# Side-chain replacements in an antibody Fv against an HTH cro/C1-type domain-containing protein

Target sequence, possibly one domain of the full protein: MRNRLRELRTERGWTQEELGNKLGVSRYAVLALETDKHDPSLDLAYRLSSVFRLPLEQIFDNPYWQE

Starting Fv, heavy and light variable domains: VH: QVQLVQSGAEVKKPGASVKVSCKASGYNLTTYDINWVRQATGQGLEWMGWMNPQLGWKGYAQKFQGRVTMTRNTSISTAYMELSSLRSEDTAVYYCARFYNEDEDSDLEGFDVWGQGTTVTVSS VL: QSVLTQPPSVSAAPGQKVTISCSGSSSNIGKHSVYWYQQLPGTAPKLLIYSNNKRPSGIPDRFSGSKSGTSATLGITGLQTGDEADYYCGTDTDGSTEFFVFGGGTKLTVL

A model of the two together, with the target as the first chain:
């Protein structure tokens, strides 16, 4: 799933390990998300929304509503 | 007591497959990643891949892409690594290890718990 | 050859100090935490050092770790014959499939 996770994380000065700790996952899971290797569950997506304080649409591209 | 207990030694012929099990006890398997590491006789440790048992997410070192499959059965607290198309150079001890990572109560991180190892011998 | 370079062996007398180096690059040691693992003969590896310089509970303070730039060092003081083992550094990497790497290992002999 196309996303802005790397940008949003680096803007806040967080390492992948630091983001992983905020989400309760390893750096490997963060890397897999950032590189589009796996889609997040809805639960994980809302955790990301909470951690970044952004709506999901500002974190992940919605491929069904793109122009 | 937290531990990982692996299945017993295997003897295989070239071209066969082997599936090594890794049973977690004393903690919830889904809490931490499981990594697989192998070591040929007299050689160093070689990282094979990782799995998040909760999400079912996994990744494999390039050397093993197409030959390795990592799975789990959370209901019996067991992770698995299957290696196919075995060759003599796959003769090694195979370890599972959990990756403990920092949480609110601890800053510990790393492969803190290892299985005892499973010897796989590939010979004709 | 391993991406992380360690000397193949080191030796010192009981009571002495030894250091084991681990040389990497900016894409591994340079940006990620370094771990050290001890492997006694015939046993599984054991976590010795994490986060470059921290010890898990039960590891004596004569084991120490440090990191500078793209290199890391394990220090062992007050050497004991029971310290004879293989020692591996390890760290994450920025590869697309290679997420972790071990050094080639160092055999410590206590003479």
């Amino acid at each position: 799933m196309r996303n802005r996770l790397r940008e949003l994380r680096t803007e806040r000065g967080w390492t992948q390990e630091e983001l992983g700790n905020k989400l309760g996952v390893s750096r490997y899971a963060v890397l897999a998300l950032e590189t589009d290797k796996h889609d997040p569950s809805l639960d994980l997506a809302y955790r990301l929304s909470s951690v970044f304080r952004l709506p999901l649409e500002q974190i992940f591209d919605n491929p069904y509503w793109q122009e | 007591q937290v531990q990982l207990v692996q299945s017993g030694a295997e003897v295989k012929k070239p071209g066969a497959s082997v599936k090594v099990s890794c049973k977690a006890s004393g903690y919830n398997l889904t809490t931490y990643d499981i990594n697989w590491v192998r070591q040929a006789t007299g050689q160093g440790l070689e990282w094979m891949g990782w799995m998040n048992p909760q999400l079912g997410w996994k990744g494999y070192a390039q050397k093993f892409q197409g030959r390795v499959t990592m799975t789990r059965n959370t209901s019996i607290s067991t992770a698995y690594m299957e290696l196919s198309s075995l060759r003599s150079e796959d003769t090694a001890v195979y370890y599972c290890a959990r990756f403990y990572n920092e949480d609110e109560d601890s800053d510990l991180e790393g492969f803190d718990v290892w299985g005892q190892g499973t010897t796989v011998t590939v010979s004709s | 050859q391993s991406v992380l370079t360690q000397p193949p062996s080191v030796s010192a007398a009981p009571g002495q100090k030894v250091t084991i180096s681990c040389s990497g690059s900016s894409s591994n040691i340079g940006k990620h935490s370094v771990y050290w693992y001890q492997q006694l003969p015939g046993t599984a590896p054991k976590l010795l050092i994490y986060s470059n310089n921290k010890r898990p509970s039960g590891i004596p303070d004569r084991f120490s770790g440090s990191k500078s730039g793209t290199s890391a060092t394990l220090g062992i003081t007050g050497l004991q014959t029971g310290d004879e083992a293989d020692y591996y550094c390890g760290t994450d990497t920025d590869g697309s499939t290679e997420f972790f790497v071990f050094g080639g290992g160092t055999k410590l002999t206590v003479l």

Residues were numbered sequentially along each chain, not by an antibody scheme. All structures and binding changes were computed predictions, not measurements.

In the starting model, the site centred on a target helix bearing Arg27, Tyr28, Ala29, Leu31 and Leu33, flanked by loops containing Ser26 and His38. The heavy chain touched this helix and both loops, also reaching target Asn21 and Leu44. The light chain gathered around target Arg27 and Tyr28, extending to Glu17 and Leu31.

Each variant was built on the template, meaning the best design so far, which at first was the starting Fv.

## Heavy W50V/W57D

Two CDR-H2 tryptophans were replaced. Heavy Trp50 had rested against target Tyr28 and Ala29, while heavy Trp57 had covered target Ala29, Leu33, His38, Asp39, Pro40 and Leu44. Owing to W50V/W57D, the modelled complex weakened sharply.

No reliable binding orientation emerged. Losing both rings probably removed much nonpolar packing, and the new aspartate may have repelled target Asp39.

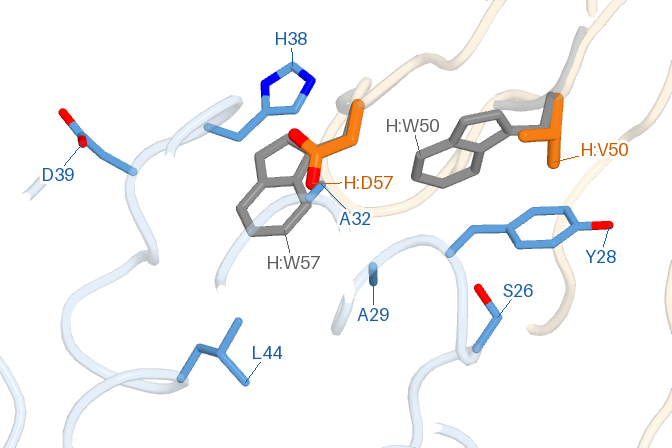
Heavy W50V/W57D overlaid on the template's pose near target Tyr28, Ala29 and Asp39, with old side chains gray, new ones orange and target residues blue. Here and below, any dashes link polar atoms that lie close in one sampled model; some don't hold up in repeat predictions, and the text doesn't count them.

## Heavy W57N/K58T

Heavy Trp57, with its broad contact patch, was replaced alongside heavy Lys58, which had formed a backbone hydrogen bond with target His38. The W57N/K58T variant showed greatly reduced predicted binding.

The Fv could not be placed with confidence. Because backbone bonds can often survive a side-chain change, the lost ring seemed the likelier cause, although neither replacement was tested alone.

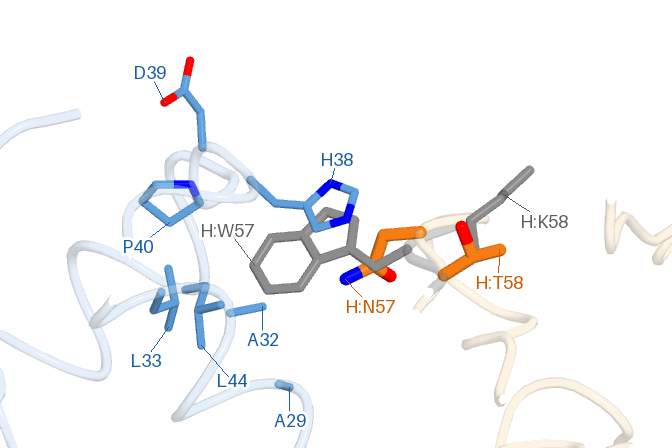
Heavy W57N/K58T overlaid on the template's pose beside target Leu33, His38 and Asp39.

## Heavy N101H/light F99K

Heavy Asn101 had only grazed target Asn21, Val25 and Ser26. Light Phe99 had lain against target Tyr28 and Leu31, with a backbone hydrogen bond to Arg27. N101H/F99K yielded a binder predicted to grip far less firmly than the template.

Its orientation was uncertain. Plausibly, lysine brought an unwelcome positive charge to a nonpolar contact near target Arg27, though the histidine could have contributed.

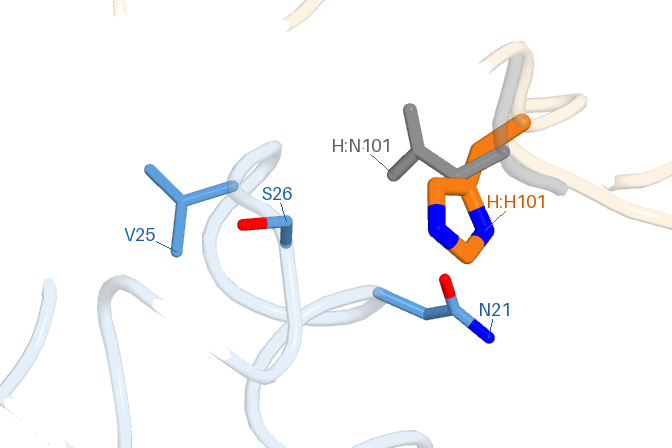
Heavy N101H superimposed on the template's pose near target Asn21, Val25 and Ser26.

## Heavy W57F/L108G

Heavy Trp57, spanning the patch from target Ala29 to Leu44, became phenylalanine. Heavy Leu108, which had no persistent target contact, became glycine. Owing to W57F/L108G, the modelled complex strengthened, and this variant became the template.

Heavy Phe57 still met target Ala29, Leu33, His38 and Asp39. The smaller ring may have fitted better, or glycine may have relaxed CDR-H3. The gain came even though heavy Asp107 now approached the similarly charged target Glu17.

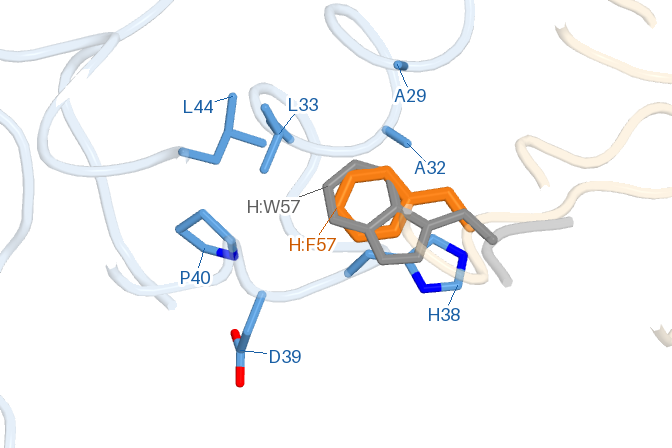
Heavy W57F among target Ala29, Leu33, His38 and Asp39.

## Heavy E102D

Heavy Glu102 had hydrogen-bonded to target Asn21 in the starting model but had no lasting contact in the template. The E102D variant showed essentially unchanged predicted binding and was not kept.

Aspartate found no partner either, suggesting that side-chain length mattered little here.

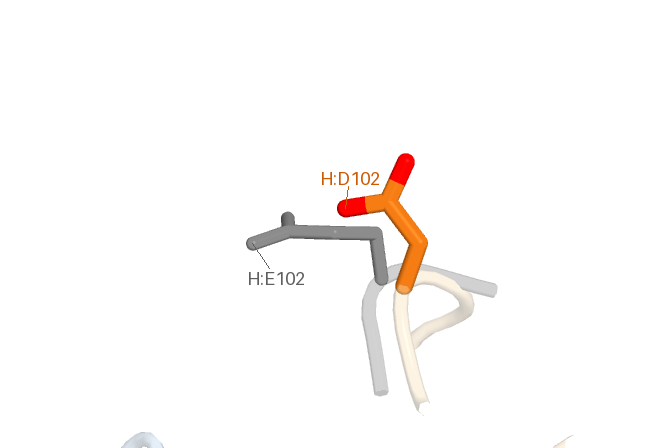
Heavy E102D, with no target residue near enough to draw.

## Heavy F57H/light T93Y

Heavy Phe57 had covered target Ala29, Leu33, His38 and Asp39, and light Thr93 had made a backbone hydrogen bond to target Arg27. F57H/T93Y yielded a binder expected to hold the target much less firmly than the template.

No dependable complex was obtained. Histidine may have been too polar for the patch, or the bulky tyrosine may have disturbed CDR-L3.

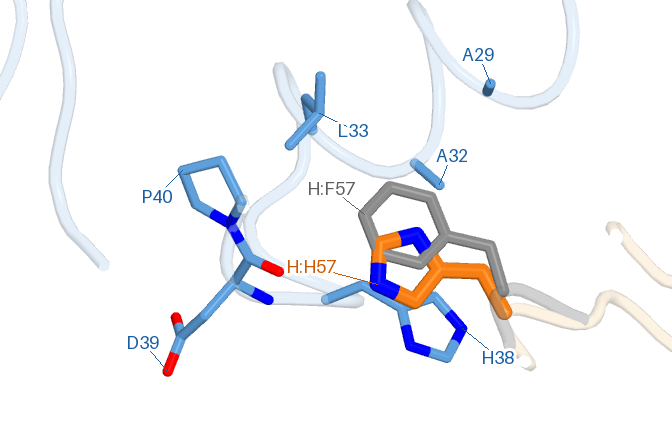
Heavy F57H overlaid on the template's pose near target Ala29, Leu33 and His38.

## Light D92P

Light Asp92 had nestled against target Arg27 and Tyr28, forming a salt bridge with the first and a hydrogen bond with the second, despite the nearby negative charge of target Glu17. Owing to D92P alone, the modelled complex weakened severely.

The new contacts could not be assigned. Proline offers neither a charge nor a hydrogen-bonding side chain, so it probably erased both interactions and may also have bent the loop.

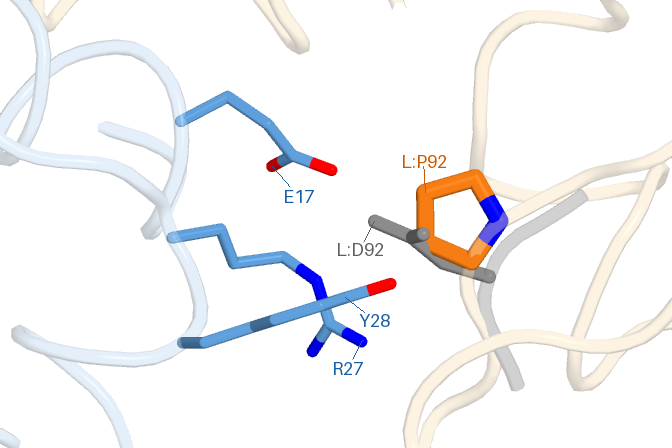
Light D92P superimposed on the template's pose beside target Glu17, Arg27 and Tyr28.

## Heavy N35M/F57Y

Heavy Asn35, which had brushed target Tyr28, was replaced together with heavy Phe57 on the patch around target Leu33. The N35M/F57Y variant showed reduced predicted binding and was dropped.

Heavy Met35 made no consistent contact. Heavy Tyr57 met target Ala29, Leu33 and His38 and hydrogen-bonded to the Asp39 backbone. Heavy Phe99 and Asn101 reached target Tyr28 and Ser26, respectively, and heavy Asp107 left the vicinity of target Glu17. These seemingly helpful changes did not explain the decline.

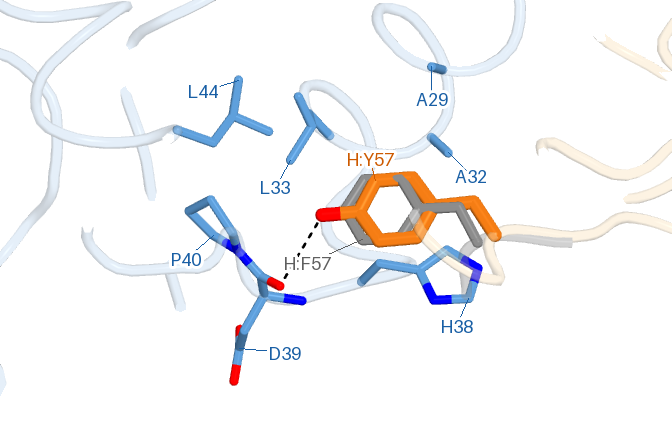
Heavy F57Y with target Ala29, Leu33, His38 and Asp39.

## Light H32Y/S96E

In the template, light His32 had only skimmed target Glu17 and Arg27, as light Ser96 had target Lys37. H32Y/S96E yielded a binder predicted to grip more firmly, and both replacements were carried forward.

Light Tyr32 lay against target Arg27, whereas light Glu96 had no regular partner. Aromatic rings pair well with arginine's flat, charged end, making tyrosine a plausible but unproven source of the gain.

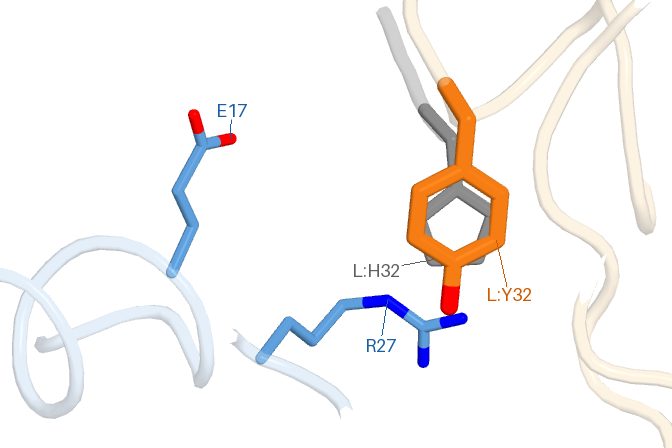
Light H32Y beside target Glu17 and Arg27.

## Light T93Q/G95P

Light Thr93 by now made only marginal contact with target Arg27, as did light Gly95 with target Leu31. With T93Q/G95P, the modelled complex held about as well as before, and the template was retained.

Neither new residue engaged the target consistently. Light Glu96 gained a salt bridge to target Arg6 and a hydrogen bond to Gln16, and light Phe100 gained a backbone hydrogen bond to target Tyr28. Why these brought no net benefit was unclear.

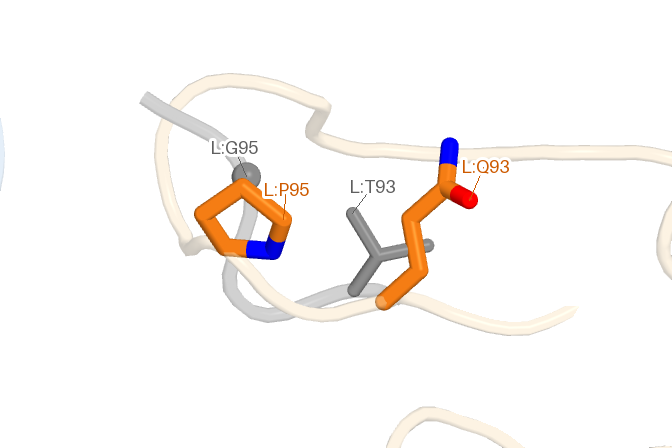
Light T93Q/G95P, with no target residue within drawing distance.

## Heavy D33L/light D92P

Heavy Asp33 had hydrogen-bonded to target Ser26, while light Asp92 had held target Arg27 and Tyr28. The D33L/D92P variant showed drastically reduced predicted binding.

No convincing arrangement of the partners was found. Light D92P had been very damaging by itself, so this result revealed little about the leucine.

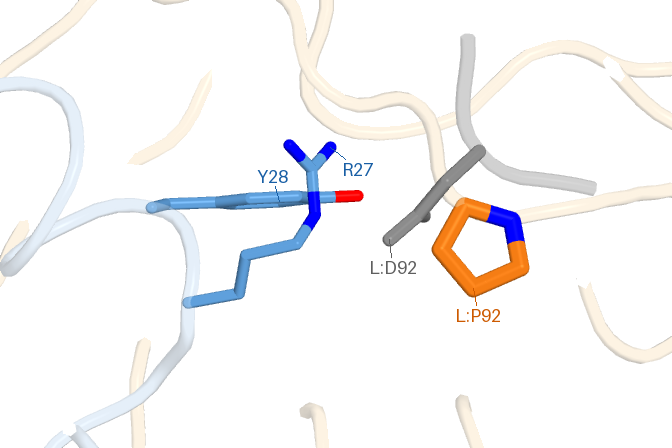
Light D92P overlaid on the template's pose near target Arg27 and Tyr28.

## Heavy F99L/N101Y

Neither heavy Phe99 nor heavy Asn101, both in CDR-H3, had maintained a target contact in the template. F99L/N101Y yielded a binder expected to hold on more firmly, and it became the template.

Heavy Leu99 settled against target Tyr28, and heavy Tyr101 against target Val25 and Ser26. Leucine's branched shape may have suited the space, while tyrosine's reach may have closed a gap. Their contributions were not separated.

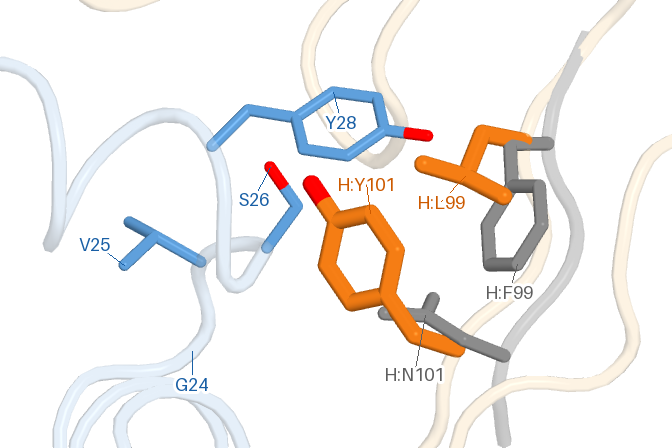
Heavy F99L/N101Y facing target Gly24, Val25, Ser26 and Tyr28.

## Heavy D33V/S106T

Heavy Asp33 had hydrogen-bonded to target Ser26, and heavy Ser106 had formed a backbone hydrogen bond with target Asn21. Owing to D33V/S106T, the modelled complex weakened greatly.

The Fv lacked a trustworthy placement. Valine's side chain, like leucine's, cannot accept a hydrogen bond from serine, which offered one explanation. Threonine's extra methyl group might also have strained CDR-H3.

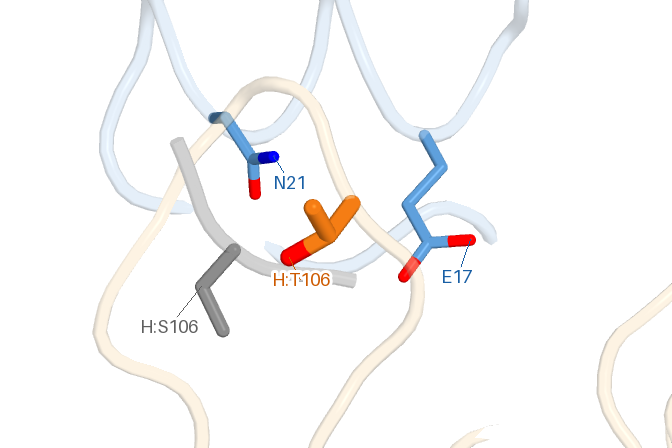
Heavy S106T superimposed on the template's pose near target Glu17 and Asn21.

## Heavy D105S

Heavy Asp105 had no sustained contact with the target. The D105S variant showed about the same predicted binding and was not adopted.

Serine merely brushed target Asn21, so this position probably lay too far toward the rim for its charge to matter.

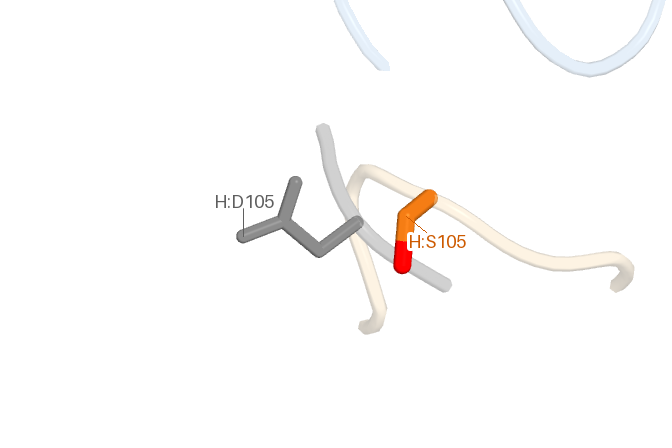
Heavy D105S, with no target residue close enough to appear.

## Heavy L55W/E104Q

Heavy Leu55 had leaned on target Leu44, and heavy Glu104 had grazed target Asn21. L55W/E104Q yielded a binder predicted to grip far less firmly than the template.

Heavy Trp55 touched target Val25 and Leu44 and hydrogen-bonded to Ser41, while heavy Gln104 had no stable contact. The contacts did not account for the loss, though the large ring may have crowded a space suited to leucine.

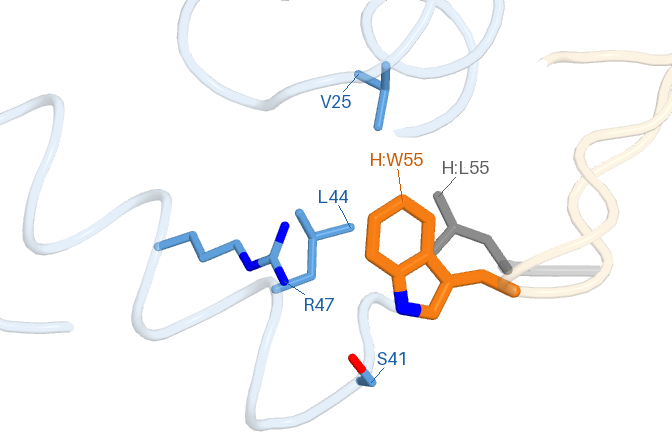
Heavy L55W among target Val25, Ser41, Leu44 and Arg47.

## Light F99V

Light Phe99 had contacted target Tyr28 and Leu31 and made a backbone hydrogen bond to Arg27. Owing to F99V, the modelled complex strengthened, and valine entered the template.

Light Val99 kept the bond and the contact with target Tyr28 but gave up Leu31, while light Glu96 came to rest on target Thr35. A compact side chain may have let the loop settle better, without the charge that lysine had introduced.

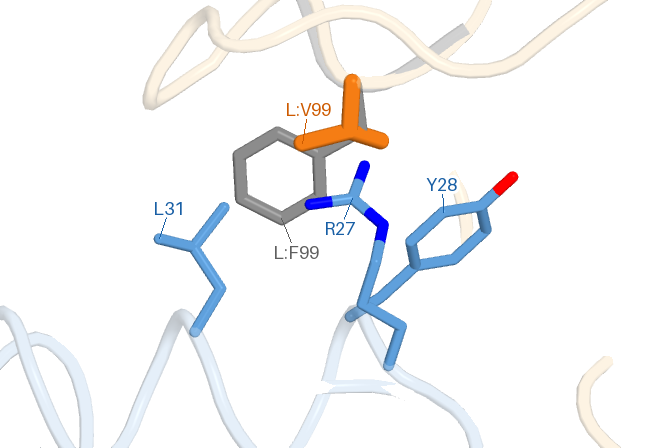
Light F99V beside target Arg27, Tyr28 and Leu31.

## Heavy F57E/light Y32D

Heavy Phe57 had covered target Ala29, Leu33, His38, Asp39 and Leu44, and light Tyr32 had flanked target Arg27. The F57E/Y32D variant showed steeply reduced predicted binding.

No credible binding mode remained. Glutamate was probably costly to bury near target Asp39, and any attraction between the new aspartate and target Arg27 apparently could not offset losing both rings.

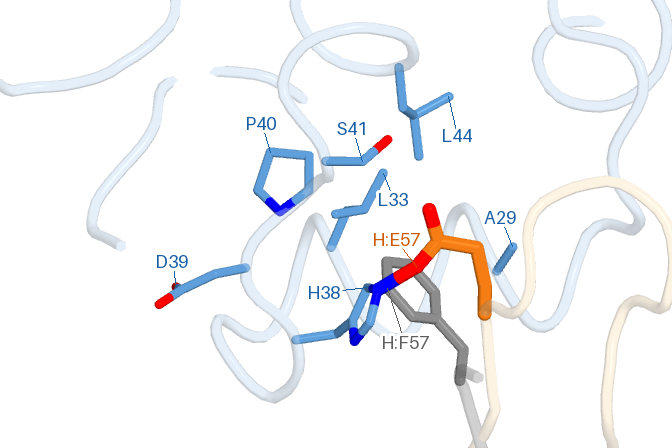
Heavy F57E overlaid on the template's pose near target Leu33, Asp39 and Leu44.

## Heavy Y101F/D105L

Heavy Tyr101 had rested on target Val25 and Ser26, while heavy Asp105 had no regular partner. Y101F/D105L yielded a binder expected to grip about as firmly as the template, which therefore stayed.

Heavy Phe101 met target Gly24 and Val25, and heavy Leu105 scarcely reached target Asn21. The tyrosine hydroxyl thus appeared dispensable.

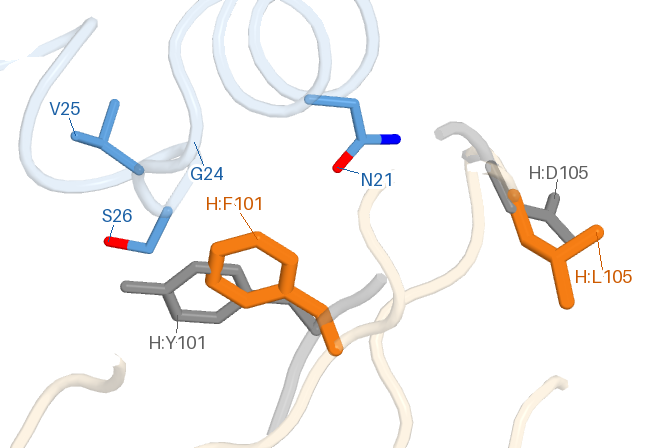
Heavy Y101F/D105L near target Asn21, Gly24, Val25 and Ser26.

## The resulting design

The best design was the template established by light F99V. It combined heavy W57F/F99L/N101Y/L108G with light H32Y/S96E/F99V, had a confidently modelled interface and was predicted to bind far better than the starting Fv.

Final sequences: VH: QVQLVQSGAEVKKPGASVKVSCKASGYNLTTYDINWVRQATGQGLEWMGWMNPQLGFKGYAQKFQGRVTMTRNTSISTAYMELSSLRSEDTAVYYCARLYYEDEDSDGEGFDVWGQGTTVTVSS VL: QSVLTQPPSVSAAPGQKVTISCSGSSSNIGKYSVYWYQQLPGTAPKLLIYSNNKRPSGIPDRFSGSKSGTSATLGITGLQTGDEADYYCGTDTDGETEVFVFGGGTKLTVL

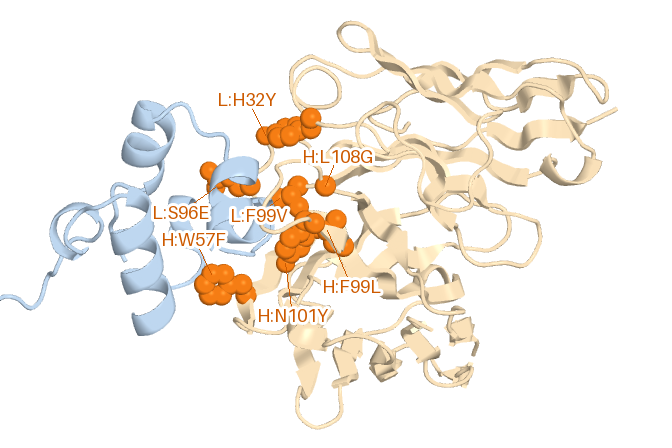
The final complex, with the target pale blue, the binder pale orange and side chains that differ from the start as orange spheres.

## What this target wanted from a binder

Around target Arg27 and Tyr28, the predictions favored an acidic anchor within close packing. Light Asp92 supplied the salt bridge and hydrogen bond, light Tyr32 an aromatic face, and light Val99 and heavy Leu99 aliphatic contacts. Of these, only light positions 92 and 99 were tested individually.

On the patch around target Ala29, Leu33 and Leu44, they favored a nonpolar ring at heavy 57, with phenylalanine in the best design, supported by heavy Trp50 and Leu55. Near target Val25 and Ser26, they favored hydrogen bonding from heavy Asp33 and either tyrosine or phenylalanine at heavy 101. These preferences rested on paired replacements and were less certain. Backbone hydrogen bonds also joined heavy Lys58 to target His38, and light Thr93 and Val99 to target Arg27.

The predictions argued against proline at light 92. Paired variants also cautioned against polar or charged residues at heavy 57, aliphatic ones at heavy 33, less bulk at heavy 50, more bulk at heavy 55, lysine at light 99 and aspartate at light 32. The changes tried at heavy 102 and 105 mattered little, and extra contacts alone did not ensure better predicted binding.